Designing a minibinder against a bacterial acetyltransferase

The site on this bacterial acetyltransferase mixes nonpolar side chains, charged groups and exposed backbone. A binder must cover enough of this surface to hold on, while compensating every polar group that it takes away from water.

Target sequence: MTDLRFDFIDPRHPLYEGELELRFRVLREPLGHAREDVKFPFENESLHLVAHAGGVVQGCVLFNPEDAHSGRLFQMAVLPSLQGKGLGAKLVRALEDELRKRGFRHVHLHARAPVVPFYERLGYAVYDEPFVEVGIPHRHMQRDL

The starting binder has 63 residues, with two helices and a short C-terminal tail: QLTFMEHIKLWIKVALPYDIEITKLKKENTPESRALAEKLSKEFKPISEVFLKYAEDNGWYNP

Computed backbone of the complex, before any changes:
Amino acid sequence: MTDLRFDFIDPRHPLYEGELELRFRVLREPLGHAREDVKFPFENESLHLVAHAGGVVQGCVLFNPEDAHSGRLFQMAVLPSLQGKGLGAKLVRALEDELRKRGFRHVHLHARAPVVPFYERLGYAVYDEPFVEVGIPHRHMQRDL
Amino acid sequence: QLTFMEHIKLWIKVALPYDIEITKLKKENTPESRALAEKLSKEFKPISEVFLKYAEDNGWYNP
Repeated sequence: MTDLRFDFIDPRHPLYEGELELRFRVLREPLGHAREDVKFPFENESLHLVAHAGGVVQGCVLFNPEDAHSGRLFQMAVLPSLQGKGLGAKLVRALEDELRKRGFRHVHLHARAPVVPFYERLGYAVYDEPFVEVGIPHRHMQRDL
Repeated sequence: QLTFMEHIKLWIKVALPYDIEITKLKKENTPESRALAEKLSKEFKPISEVFLKYAEDNGWYNP
């Protein structure tokens, strides 16, 4: 494994285009969505954590603050070639560490149903009914930090 | 081998019925419904683990 670094970036950072490409390839392209559909209206308000090496973004996770103490974890993506290295868990843990430093105490997310057990192992709990988003079954999950 | 959408469609066919029924039984929350939810959860766990493993191998961690 090359020197993998974790950095918080914003949309002006040189790595941001690589982050968008990763989010497209992993999260949108498999659904048949267009590349221009990747961005959310709140990209600038969100925290962007990227895992990268050699100028290449290999994983990311975002957090959108909803109030002073809570917000939504979203846009979690990891290159398939990094399987078995625990990068997904490392991204969530690194994000949570920064959120604690910033005074956040509560995180929620919309997990695609097949990966609910991944987030359960990280201490997230399902709440509310199953729902469908972009044609895919999901569960609401949350955690106190 | 499976595309992302094929994985999802298979999960819907095989796993979603468990997810729905277990959720319903937990809301009913009687001694009988809790016992049945536990039984179904034990049946569901190995199924769920296969789907999770496949998702992890492909980097499909979203939310």

All structures and outcomes here are computed rather than measured, with each mutation judged by how a predicted interface fares. Each variant is compared with the parent sequence, meaning the best design so far. Mutated residues belong to the binder, and the partners they contact belong to the target.

1. Y61->F and P63->A alter the tail, where Y61 rests against target M76, V78 and F118, and P63 against L73, M76, L109, H110 and Y119. The variant scores about level with the parent sequence, which is retained. Both new residues lose some packing but keep their backbone hydrogen bonds, to Y119 and Q75 respectively, which may explain the tolerance.

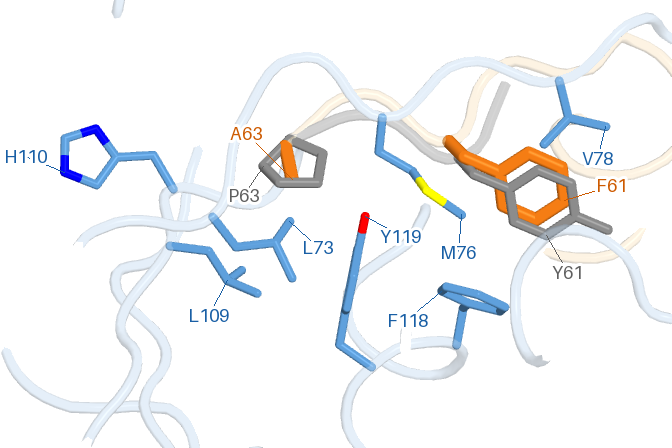
Y61->F and P63->A near target M76, L109, F118 and Y119, with old side chains gray, new ones orange and target residues blue. In every panel, a dashed line is a polar contact in that particular model; only those that persist from model to model count as bonds in the text.

2. L52->S and E56->N replace a helix 2 leucine lying on target V115, P117 and F118, and a glutamate paired with R121. Together they are predicted to impair binding. S52 keeps P117 and gains a backbone hydrogen bond with P114, but neutral N56 cannot form the salt bridge, a plausible source of the loss.

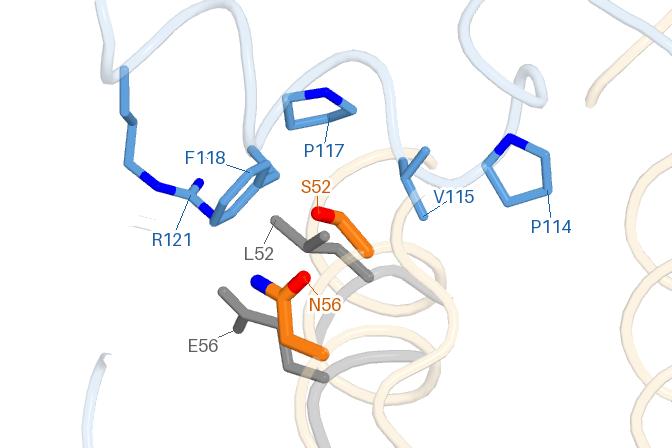
L52->S and E56->N beside target P114, P117, F118 and R121.

3. E56->D shortens the partner of target R121, while Y61->T removes the ring resting on M76, V78 and F118. This variant scores below the parent sequence. D56 only grazes Q83 and G84, and T61 contacts V115 instead. Lost reach, lost aromatic bulk or both could be responsible.

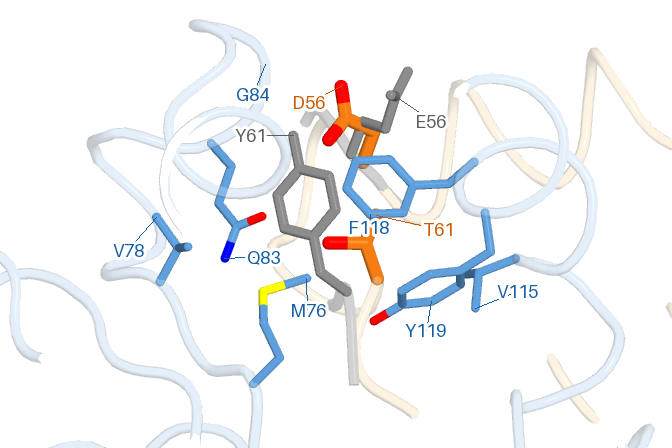
E56->D and Y61->T among target M76, V78, Q83, V115 and F118.

4. D19->Y replaces an aspartate bridged to target R139, and G59->A enlarges a glycine that skirts V26, V78 and P80. Predicted binding is severely impaired, and the binder has no reliable placement. The missing charge may matter, as may reduced backbone freedom at the start of the tail.

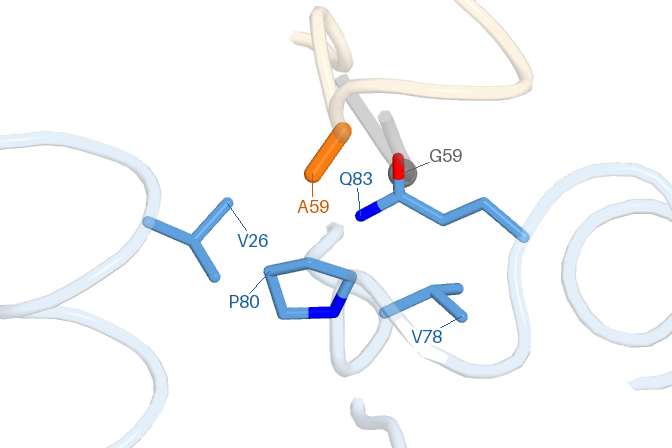
G59->A near target V26, V78, P80 and Q83.

5. I8->L reshapes a side chain touching target P114 and I136, while N58->L replaces an amide at the fringe of V78, P80 and Q83. The pair scores far below the parent sequence. No dependable complex emerges, so contacts cannot show which leucine is costly.

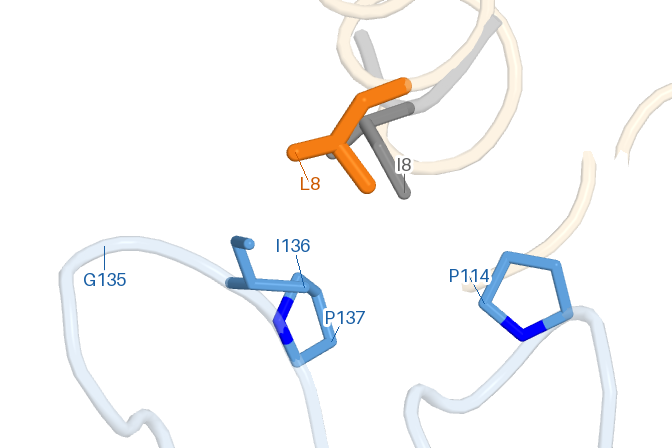
I8->L beside target P114, I136 and P137.

6. F4->Q removes a ring nestled among target P30, L31, R112 and I136, and D19->E lengthens the partner of R139. The mutations are predicted to impair binding. Q4 hydrogen-bonds to R112 but gives up the nonpolar packing, while E19 finds no lasting partner. Preserving a charge evidently need not preserve a salt bridge, although either loss could explain the result.

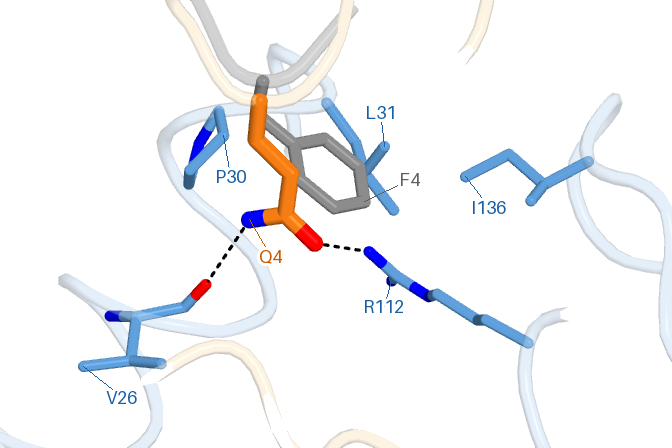
F4->Q among target P30, L31, R112 and I136.

7. W11->L shrinks the side chain covering target A113, P114 and P137, and D19->E again alters the partner of R139. The variant falls far below the parent sequence, with its position on the target uncertain. Leucine may lack the flat face that suits proline rings, but its effect is not isolated.

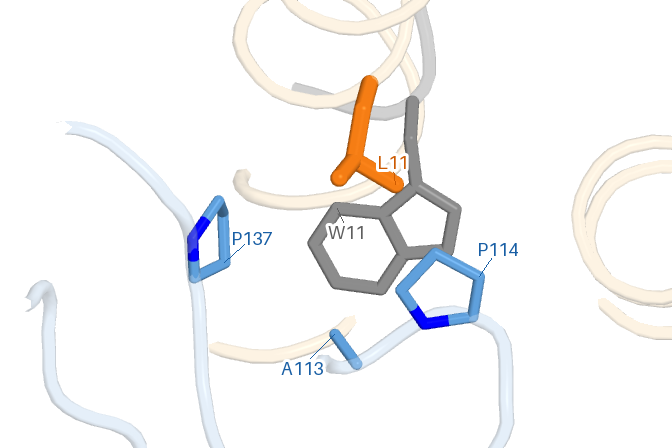
W11->L beside target A113, P114 and P137.

8. I12->W enlarges a residue touching target P137, and D57->L makes a neighbor of Q83 nonpolar. This combination is predicted to impair binding greatly and gives no trustworthy arrangement. Crowding by tryptophan is one possible cause, and leucine facing a polar amide is another.

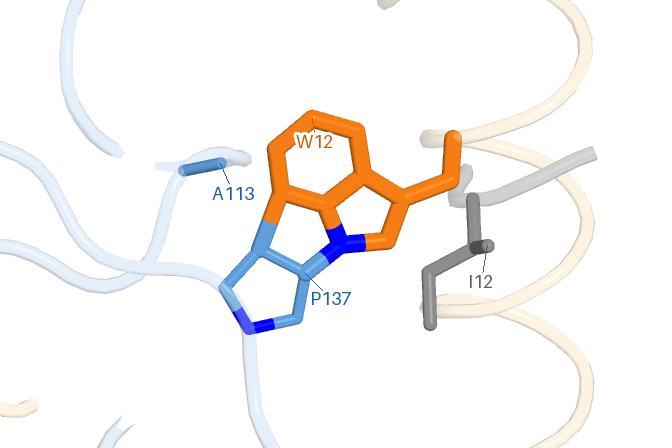
I12->W near target A113 and P137.

9. N58->D adds a charge where the binder only brushes target V78, P80 and Q83. It scores far below the parent sequence. D58 still hardly meets the target, yet distant contacts change: binder H7 and I8 leave P114, and binder F4 leaves R112. This suggests that a peripheral residue can influence how the whole binder sits.

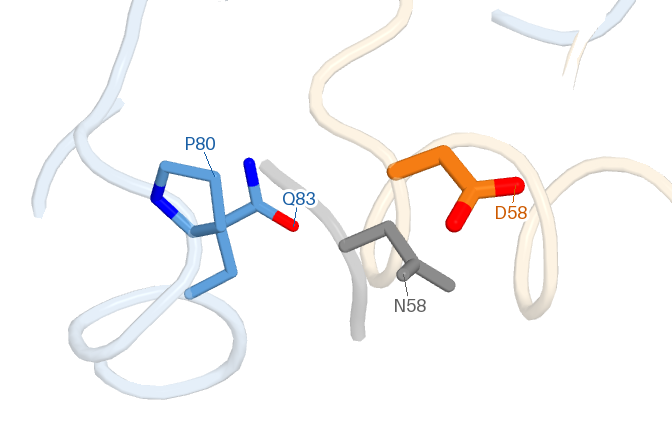
N58->D near target P80 and Q83.

10. D57->N neutralizes the residue lying against target Q83. Predicted binding is essentially unchanged, and the mutation is not kept. N57 holds that contact and adds a backbone hydrogen bond to Q83, perhaps offsetting the tail's lost bonds to Q75 and M76.

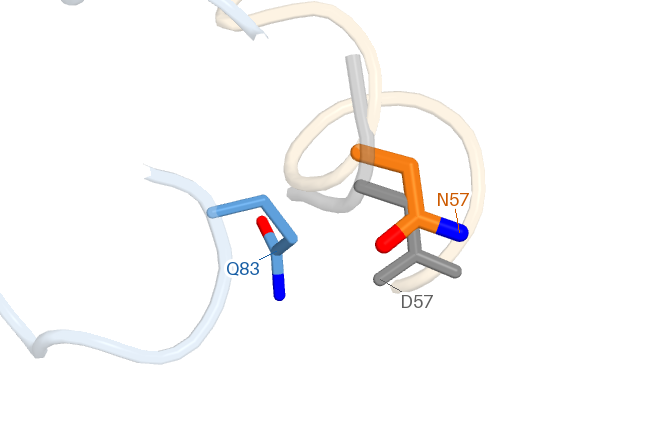
D57->N beside target Q83.

11. F4->Q and W11->K remove two aromatic groups, one on target P30, L31, R112 and I136, the other on A113, P114 and P137. The variant scores far below the parent sequence and cannot be placed with confidence. Flexible polar side chains are probably poor covers for these largely nonpolar patches.

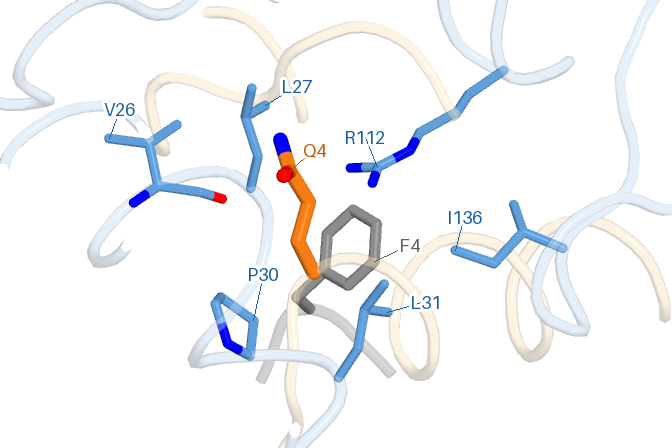
F4->Q, overlaid on the parent sequence's pose, near target P30, L31, R112 and I136.

12. M5->I and W60->P change residues in marginal contact, the first with target P30 and L31, the second with V115. They are predicted to impair binding sharply, leaving no well-defined complex. Proline restricts the backbone and might distort the tail, though an effect of binder I5 cannot be excluded.

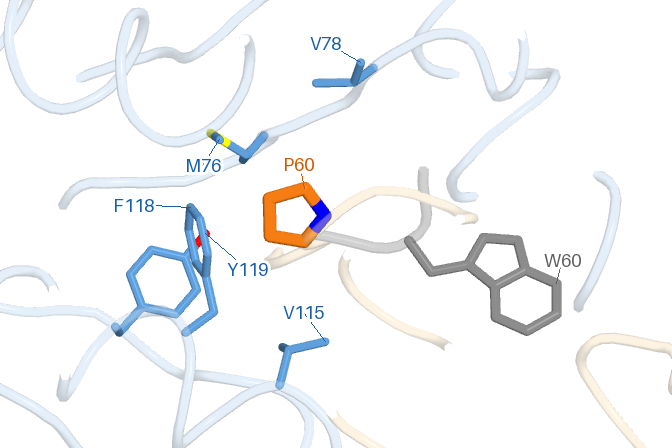
W60->P, overlaid on the parent sequence's pose, near target M76, V78, V115 and F118.

13. H7->F and W11->Y exchange two rings that lie on target P114, with W11 also reaching A113 and P137. The variant scores above the parent sequence and takes its place. F7 meets P114, Y11 covers A113 and P114, and binder L16 now reaches P137. Helix 1 may fit the prolines better, but neither mutation can be credited alone.

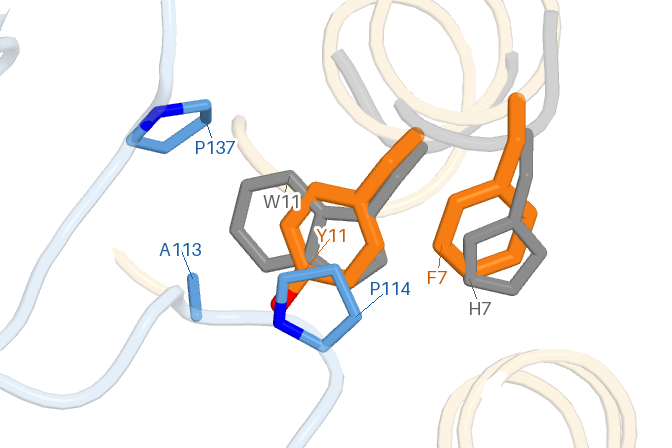
H7->F and W11->Y beside target A113, P114 and P137.

14. F51->V shrinks a residue that scarcely reaches target P114. The result lies far below the new parent sequence. V51 actually packs against P114, so interface contacts do not explain the drop. The larger ring may support the binder's own fold.

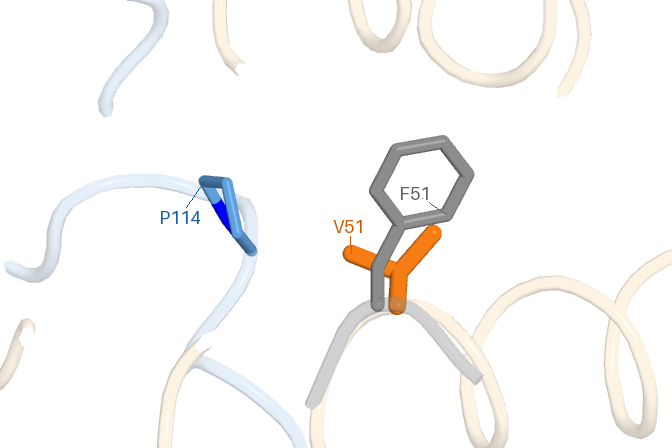
F51->V beside target P114.

15. P63->D puts an acidic side chain on the last residue, where proline touches target L73, M76, L109 and Y119. It is predicted to improve binding and is carried forward. D63 forms salt bridges with R28 and R112, hydrogen-bonds to H138 and keeps the backbone bond with Q75. These attractions apparently outweigh both the lost packing and the nearby negative charge of target E133.

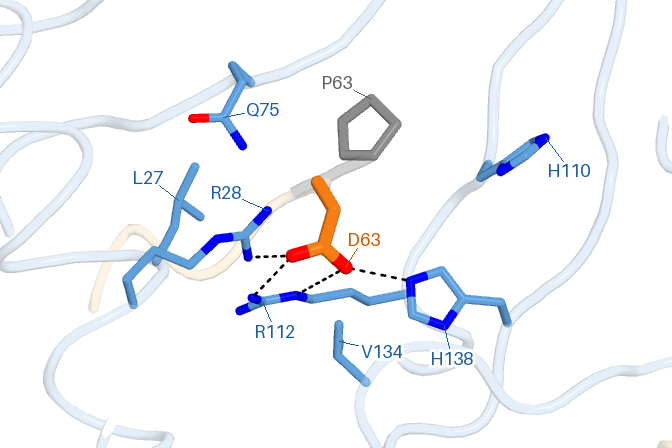
P63->D among target R28, Q75, R112 and H138.

16. M5->F alters a residue at the edge of target P30 and L31, and T23->Y replaces a hydrogen-bond partner of R139. The pair scores below the parent sequence. F5 gains packing on L31 and Y23 on D128, E129 and P130, but binder K27 loses its salt bridge to E129. The added surface may not repay that loss.

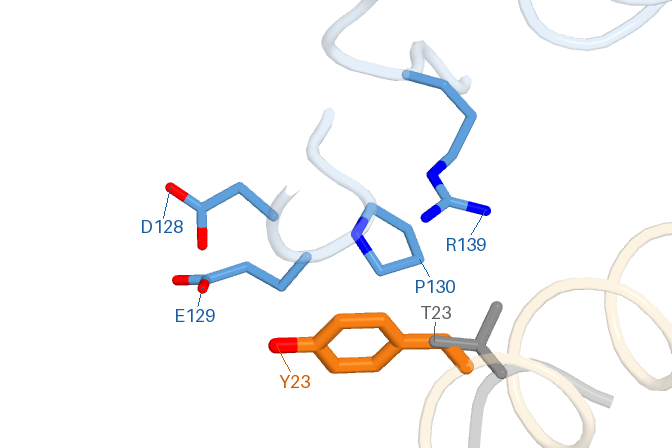
T23->Y near target D128, E129, P130 and R139.

17. F7->Y adds a hydroxyl to the ring on target P114, while E56->F removes the acid paired with R121. Binding is predicted to be impaired. Y7 stays on P114 and F56 lies against G84. The salt bridge is again the likely loss, although position 56 never changes alone.

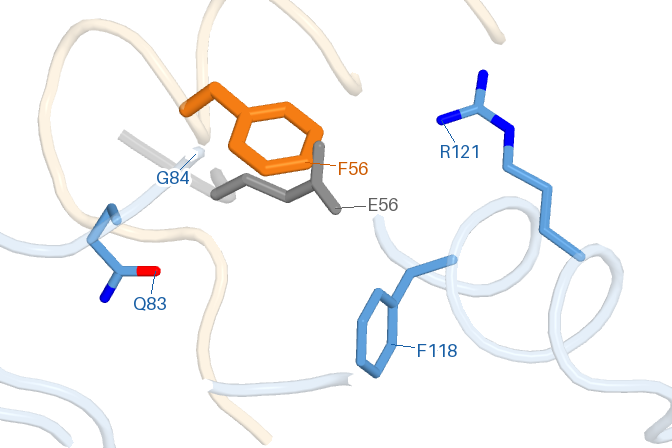
E56->F near target Q83, G84, F118 and R121.

18. F7->I replaces the ring on target P114, and L52->S trims the leucine on V115, P117 and F118. Scoring above the parent sequence, this variant succeeds it. I7 has no persistent contact, while S52 touches P117 and makes a backbone hydrogen bond with P114. Binder F51, A55 and E56 gain packing on P114, V115 and F118 respectively, suggesting that a small residue lets helix 2 settle closer. Serine's share is not isolated, but the result points to E56->N as the liability in variant 2.

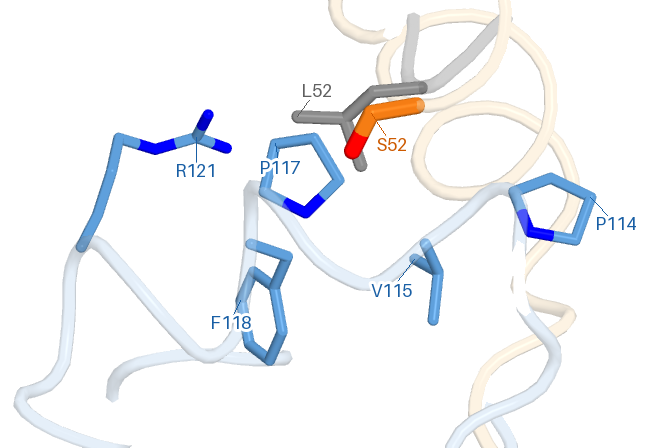
L52->S beside target P114, V115, P117 and F118.

19. Y61->F removes the hydroxyl from a ring now surrounded by target M76, V78, V115, F118 and Y119. The variant scores on a par with the parent sequence, so tyrosine stays. F61 keeps the same neighbors and the backbone hydrogen bond with R112, implying that the hydroxyl contributes little.

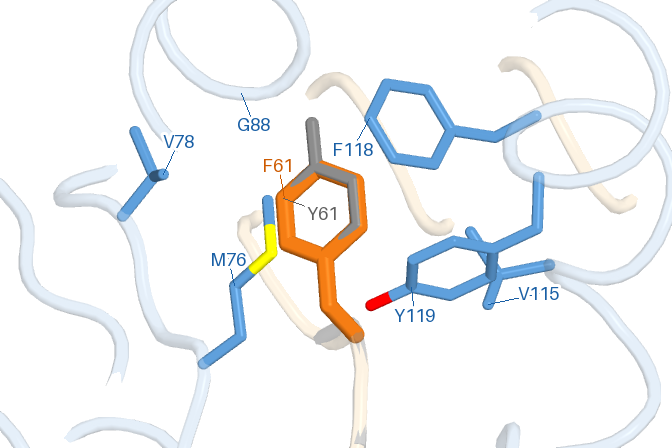
Y61->F among target M76, V78, V115, F118 and Y119.

The best design is variant 18, which carries H7->I, W11->Y, L52->S and P63->D relative to the start. It scores far above the starting binder, and its interface is predicted with confidence.

Final sequence: QLTFMEIIKLYIKVALPYDIEITKLKKENTPESRALAEKLSKEFKPISEVFSKYAEDNGWYND

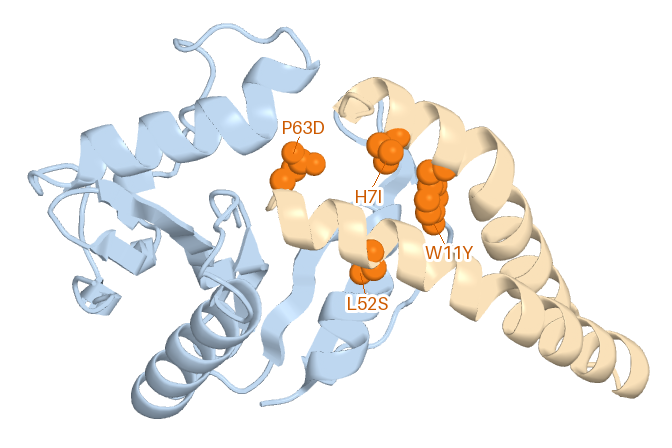
The final complex, with the target pale blue, the binder pale orange and the side chains of H7->I, W11->Y, L52->S and P63->D as orange spheres.

The predictions favor a binder that engages this target in three places. Helix 1 lays nonpolar and aromatic side chains, F4, I8, Y11, I12 and L16, across target P30, L31, A113, P114, I136 and P137, while binder D19 and K27 pair with R139 and E129. On helix 2, the favored combination is a large F51, a small S52 and a glutamate at 56 long enough to reach target R121. The tail supplies hydrogen bonds to the backbone of target Q75, M76 and V78, either tyrosine or phenylalanine at 61, and an aspartate at 63 for target R28 and R112.

The clearest changes to avoid in the binder, each tested alone, are aspartate at 58 and valine at 51. Paired mutations also argue, less directly, against losing the rings at 4 and 11, replacing D19 or E56, adding bulk at 12 or 23, placing leucines at 8 and 58, and stiffening the tail at 59 or 60. A residue with little direct contact may still be important to predicted binding.